# Editing a nanobody against an EthD family reductase

The starting design was a 117-residue nanobody modelled against a largely helical patch of a bacterial EthD family reductase. All structures and binding effects described here were computed, not measured.

Target sequence: MYKVIFMLKFRKDITPDYARKEWLGSHGALALTIPGLRRYVQNHWMAPAEGHEQVYDGSLELFFDSEEAFKTSFASPEGTAMLKDDLRLFDRSMTPAYVGGVVEEHVMLEGNIHAGTKEVYV

Starting design: EVQLVESGGGLVQPGGSLRLSCAASGGTSSDYLMGWFRQAPGKEREFVAAILLSIGGPAYADSVKGRFTISADNSKNTAYLQMNSLKPEDTAVYYCAKRTRDGNDDWGQGTLVTVSS

A model of the two together, with the target as the first chain:
Amino acid sequence: MYKVIFMLKFRKDITPDYARKEWLGSHGALALTIPGLRRYVQNHWMAPAEGHEQVYDGSLELFFDSEEAFKTSFASPEGTAMLKDDLRLFDRSMTPAYVGGVVEEHVMLEGNIHAGTKEVYV
Amino acid sequence: EVQLVESGGGLVQPGGSLRLSCAASGGTSSDYLMGWFRQAPGKEREFVAAILLSIGGPAYADSVKGRFTISADNSKNTAYLQMNSLKPEDTAVYYCAKRTRDGNDDWGQGTLVTVSS
């Protein structure tokens, strides 16, 4: 299993509410059509605590069988369409901030995992 | 097991309209995404349109934006594809597909759409 993490910044000329709605809705539906995608998680970040700066507005986790499956998926017509749709919602100078494949994932406490704060960005 | 049955295909002249329907028998609360794909002779299957069942937010391939409209009626377990301003390049077998949150896909048998004078 190959996990890819991106960090996402919304365009400044659209409202965050519009961006979140479109990301979850039309963009999410489009992203779910890319070949080889095994799992897809959108992390919609809360406003930062007072005194902290937030550079990105969210993160995205995608899961494939391999790095080759990921590259093939993103090069597909559906992947190209998904990446083109990024222009509607995301600041292209910062997004996607590709992190690459996960080196190791350590679950240090299983805990009570409901809606989700399953965070990890690199 | 979910069965998907497409209907509404046929022969139509360029500029005409057709409405495809996809009726799902059986289903679960984990049903999540419905969509339409198409395959022309000698070509790879390509994405046409998809919609999230609980959230909304339709998505379209660039080649059909503005001409096709996807919708769903969850009370009837049915998805629709309204196809307007049809072109010869839209000629294909159209497949309905449904995906659960667990990533299980179900496909229909396809319905032929022919756009020709």

Numbering is sequential along each chain, without an antibody scheme. In CDR1, Tyr32 rested on target Leu32 and Leu33 on target Ala29. In CDR2, Leu52, Ile55 and Ala59 together covered target Leu24, Gly25, Ala29 and Leu30, while Pro58 made a backbone hydrogen bond to target Ser26. CDR3's Arg99 hydrogen-bonded to the backbone of target Leu32. From the framework, Phe47 met target Leu30, Thr33 and Glu78, and Asp62 formed a salt bridge with target Lys84.

## 1. L33I/G57N/R99H

Binder Leu33 touched target Ala29, Gly57 skimmed the same helix, and Arg99 held target Leu32's backbone. The edits left the binder far less sticky in the prediction. It could not be placed reliably, so no single edit could be blamed.

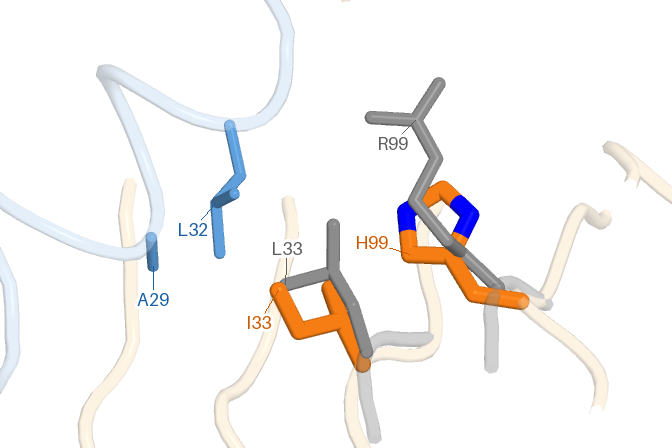
L33I/R99H overlaid on the earlier design's pose near target Ala29 and Leu32, with old side chains gray, new ones orange and target residues blue. The close-ups each come from a single predicted structure, whose polar contacts are dashed; the description keeps to bonds found in a majority of the models.

## 2. A50L/L52K

Binder Ala50 grazed target Ala29 and Thr33, and Leu52 covered target Gly25 and Ala29. With these edits, the modelled association deteriorated sharply. No dependable arrangement emerged; crowding or a buried lysine charge may have been responsible.

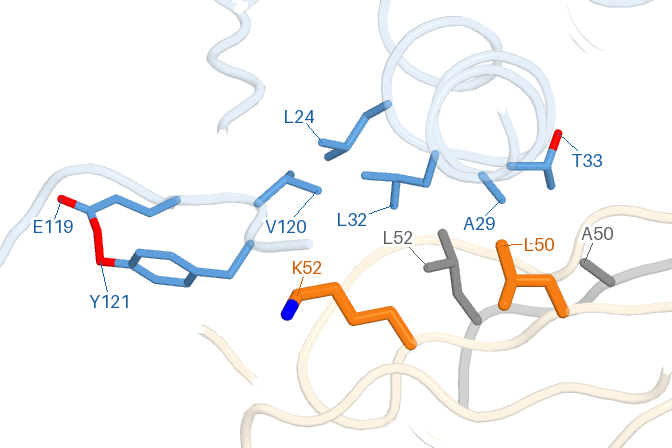
A50L/L52K near target Leu24, Ala29, Leu32 and Thr33.

## 3. L33F/P58L

Binder Leu33 lay against target Ala29, and Pro58 bonded to target Ser26. The computed verdict was a roughly equivalent binder, and the start remained the running best. Phe33 met target Leu32 and Thr33, and binder Leu52 also reached Leu32. Leu58 kept the hydrogen bond, plausibly because it came from the backbone.

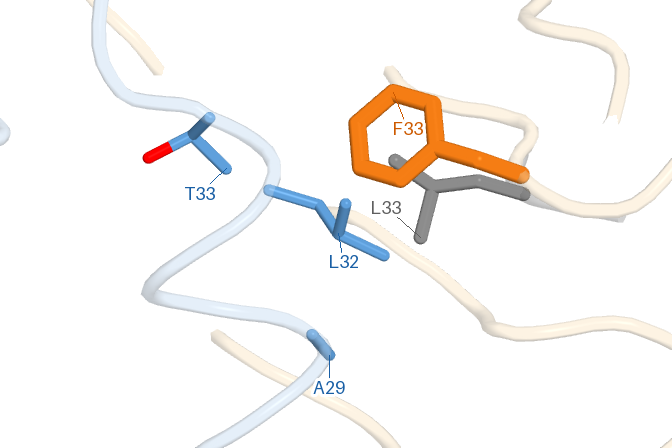
L33F beside target Ala29, Leu32 and Thr33.

## 4. Y32V/P58A

Binder Tyr32 leaned on target Leu32, while Pro58 bonded to target Ser26. This pair was predicted to enhance affinity and became the running best. Val32 touched target Val122 instead, and Ala58 only brushed target Ser26 and Ala29. These contacts, with a hydrogen bond lost, did not readily explain the gain.

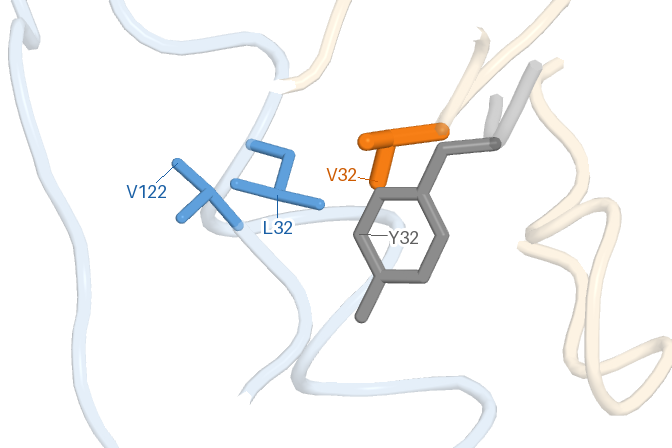
Y32V with target Leu32 and Val122.

## 5. A58N/A59M/R101K

Binder Ala58 skimmed the helix, Ala59 sat on target Ala29 and Leu30, and Arg101 grazed target Tyr121 and Val122. Predicted binding strength shrank greatly, leaving no trustworthy contacts. Methionine may have been too long for alanine's space, though it was never tried alone.

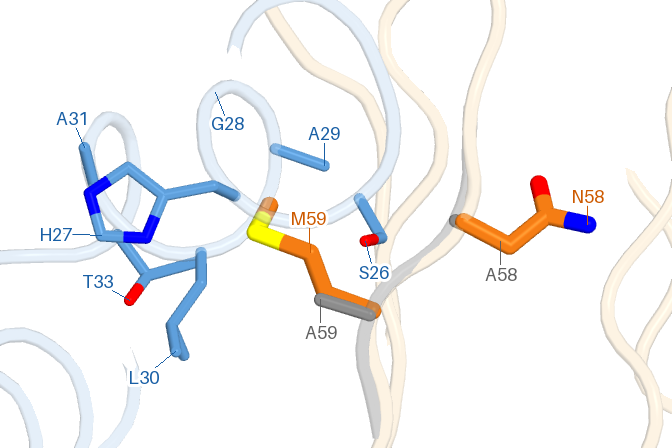
A58N/A59M superimposed on the earlier pose, near target Ser26, Ala29 and Leu30.

## 6. S54F/R99T

Binder Ser54 lightly contacted target Tyr121, and Arg99 bonded to target Leu32's backbone. The edits severely weakened computed binding, and placement became uncertain. Threonine, like histidine earlier, probably lacked arginine's reach, but Phe54 could also have contributed.

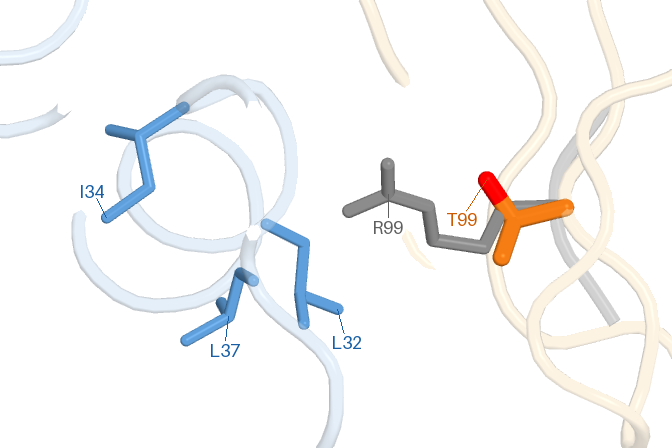
R99T overlaid on the earlier pose, with target Leu32, Ile34 and Leu37.

## 7. L52Y/G57P/A58Y

Binder Leu52 covered target Gly25 and Ala29, with Gly57 and Ala58 just reaching that helix. The modelled binder became much less sticky and had no clear position. Aromatic bulk and proline's restricted backbone may have disrupted CDR2's fit.

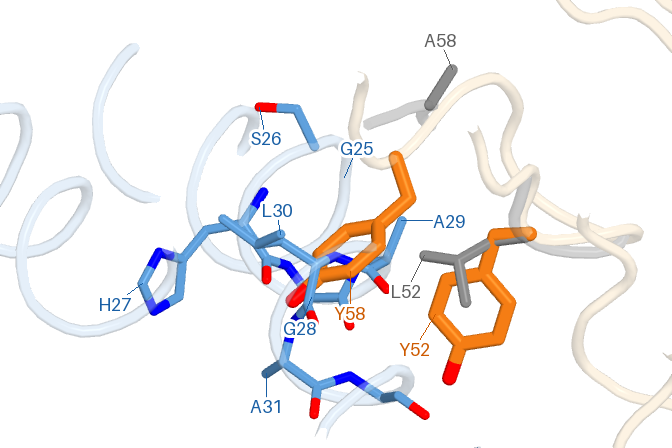
L52Y/A58Y placed on the earlier pose, near target Gly25, Ser26, Ala29 and Leu32.

## 8. S54L/I55W/A58H

Binder Ile55 rested on target Leu24, while Ser54 and Ala58 made only glancing contacts. The predicted association deteriorated badly. No reliable complex remained, but every edit added bulk, suggesting limited room around CDR2.

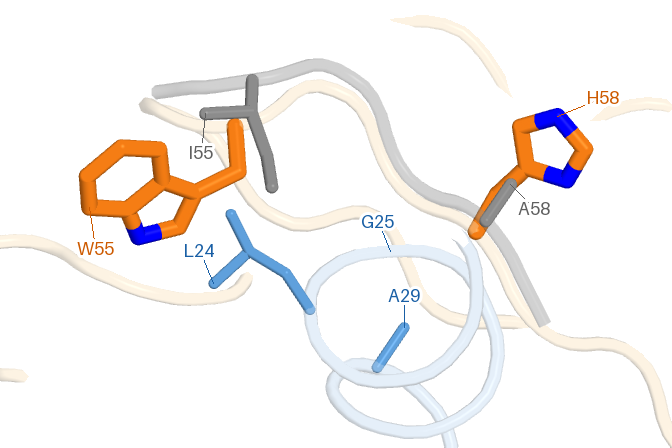
I55W/A58H near target Leu24, Gly25 and Ala29.

## 9. L52P/A58D

Binder Leu52 lay over target Gly25 and Ala29, and Ala58 brushed target Ser26 and Ala29. The computed verdict was a greatly impaired binder, without a credible placement. Proline may have distorted CDR2, or aspartate may have put charge against a mostly nonpolar surface.

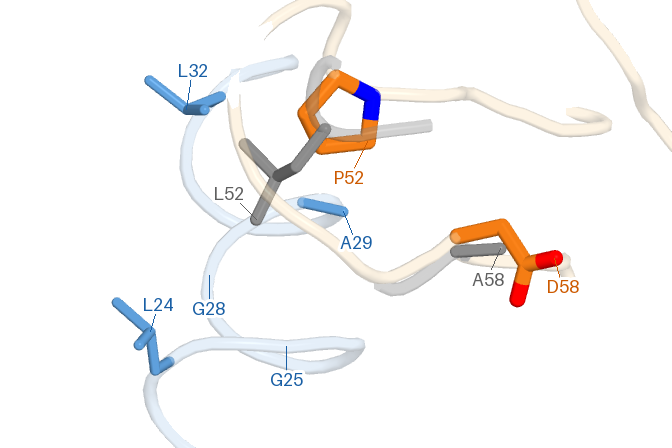
L52P/A58D with target Gly25, Gly28, Ala29 and Leu32.

## 10. I55F/G57Y

Binder Ile55 contacted target Leu24, and Gly57 skimmed target Gly25, Ser26 and Ala29. Compared with the running best, the variant was predicted to reduce affinity drastically. Its contacts were unresolved, though the rings plausibly crowded a loop lying close to the helix.

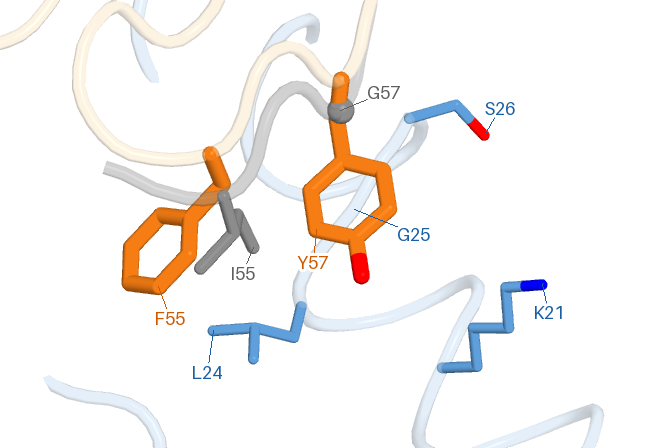
I55F/G57Y near target Lys21, Leu24, Gly25 and Ser26.

## 11. G57S/A58G

Binder Gly57 and Ala58 both grazed target Ser26 and Ala29. Expected binding strength shrank, so variant 4 remained the running best. Ser57 settled on target Gly25, and binder Leu33, Phe37 and Arg99 gained contacts with target Thr33, Glu78 and Ile34, respectively. However, binder Leu52 lost its hold on Gly25 and Ala29, which may have outweighed those gains.

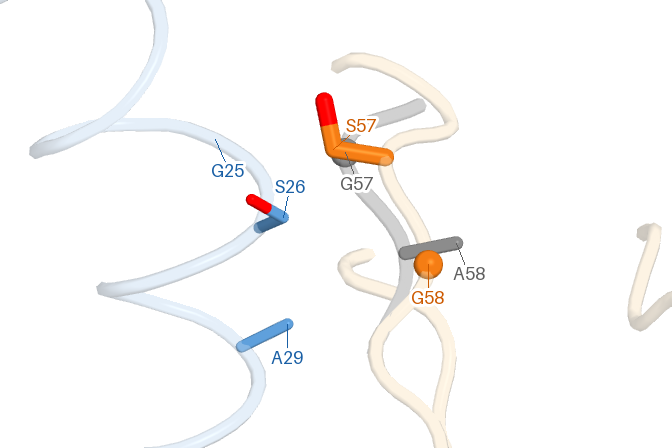
G57S/A58G beside target Gly25, Ser26 and Ala29.

## 12. S30R/T100S/D105Y

Binder Ser30 in CDR1 and Thr100 and Asp105 in CDR3 had no lasting target contacts. The edits improved predicted binding, and all were carried forward. Tyr105 hydrogen-bonded to the backbone of target Leu32 and Thr33, and binder Arg99 added a bond to target Leu37's backbone. Arg30 and Ser100 stayed unengaged. Tyrosine's reach and hydroxyl donor offered a plausible explanation, although no variant isolated that edit.

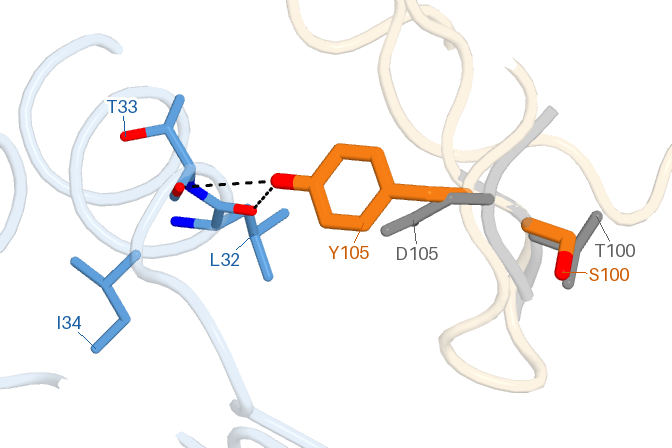
T100S/D105Y with target Leu32, Thr33 and Ile34.

## 13. L52I/N104D

Binder Leu52 covered target Gly25 and Ala29, whereas Asn104 had no consistent partner. The modelled binder became stickier, making this the running best. Ile52 lay against target Gly28, Ala29 and Leu32, and Asp104 formed a salt bridge with target Arg38. Binder Leu33 gained target Thr33 and Arg99 bonded to target Ile34's backbone, while Tyr105 lost its bond to target Leu32. Charge pairing and isoleucine's different branching could both have helped.

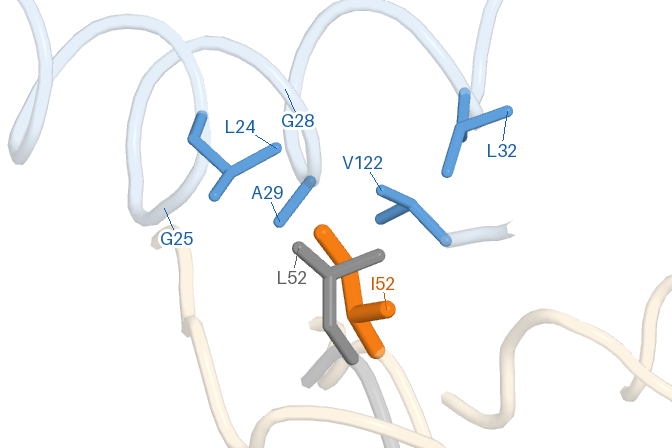
L52I among target Gly25, Gly28, Ala29 and Leu32.

## 14. L33R/A59Q/D104Q

Binder Leu33 and Ala59 covered the helix around target Ala29, and Asp104 paired with target Arg38. The computed association deteriorated steeply, with no convincing arrangement. Likely liabilities were long polar side chains on a nonpolar patch and loss of the negative charge.

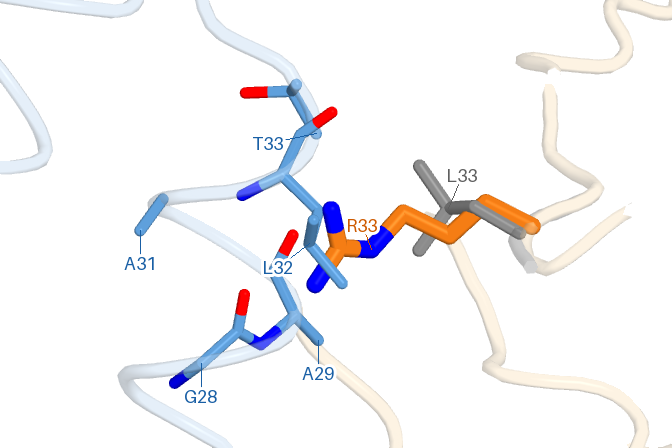
L33R overlaid on the earlier pose, near target Ala29, Leu32 and Thr33.

## 15. G103Y/Y105S

Binder Gly103 brushed target Leu37 and Arg38, while Tyr105 lay against target Thr33 and bonded to its backbone. The predicted verdict was an impaired binder. Neither new residue engaged the target steadily. Serine kept a hydroxyl but was probably too short to deliver it, though Tyr103 may have shared the blame.

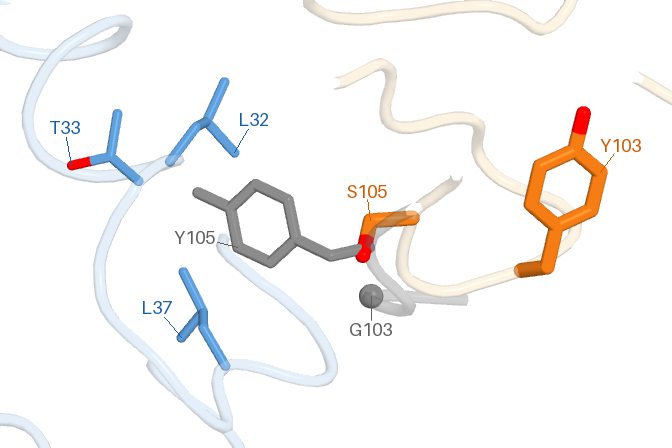
G103Y/Y105S with target Leu32, Thr33 and Leu37.

## 16. L33P/R99F/Y105M

Binder Leu33 covered target Ala29, Leu32 and Thr33, while Arg99 and Tyr105 bonded to the nearby target backbone. The edits were predicted to reduce affinity greatly, and no reliable interface emerged. Phenylalanine and methionine side chains cannot donate those hydrogen bonds, and proline may have compounded the loss.

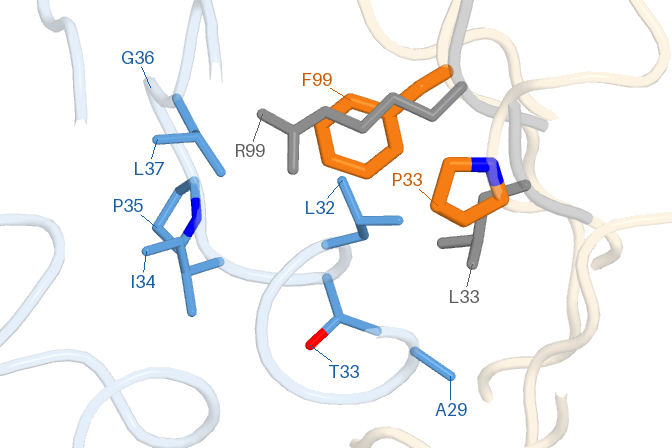
L33P/R99F superimposed on the earlier pose, near target Ala29, Leu32, Ile34 and Leu37.

## The final design and what the target wants

Variant 13 was the best overall, carrying S30R/Y32V/L52I/P58A/T100S/N104D/D105Y. It was predicted to bind far better than the start, with a confidently modelled interface.

Final design: EVQLVESGGGLVQPGGSLRLSCAASGGTSRDVLMGWFRQAPGKEREFVAAIILSIGGAAYADSVKGRFTISADNSKNTAYLQMNSLKPEDTAVYYCAKRSRDGDYDWGQGTLVTVSS

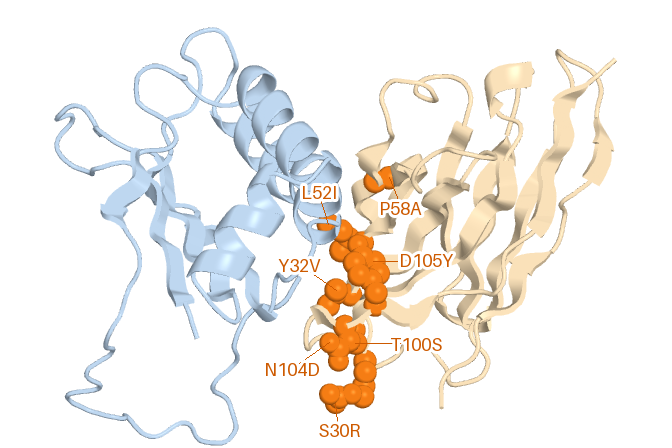
The final complex, with the target pale blue, the binder pale orange and side chains differing from the start as orange spheres.

The predictions favored nonpolar side chains along the target helix from Leu24 to Thr33: aliphatic residues at binder Leu33, Ile52 and Ile55, a small Ala59, and aromatic Phe47. Framework Phe37 added contact with target Glu78. Some extra bulk was tolerated, as L33F/P58L showed.

Where the helix gave way to a loop, they favored long hydrogen-bond donors. Binder Arg99 reached the backbone of target Leu32, Ile34 and Leu37, and Tyr105 reached that of target Thr33. Acidic binder residues Asp62 and Asp104 complemented target Lys84 and Arg38.

They disfavored combinations that added aromatics or prolines to CDR2, put charges against the helix, enlarged binder Ala59, or replaced its Arg99, Asp104 or Tyr105. Because every variant combined edits, these preferences at individual positions remained inferences.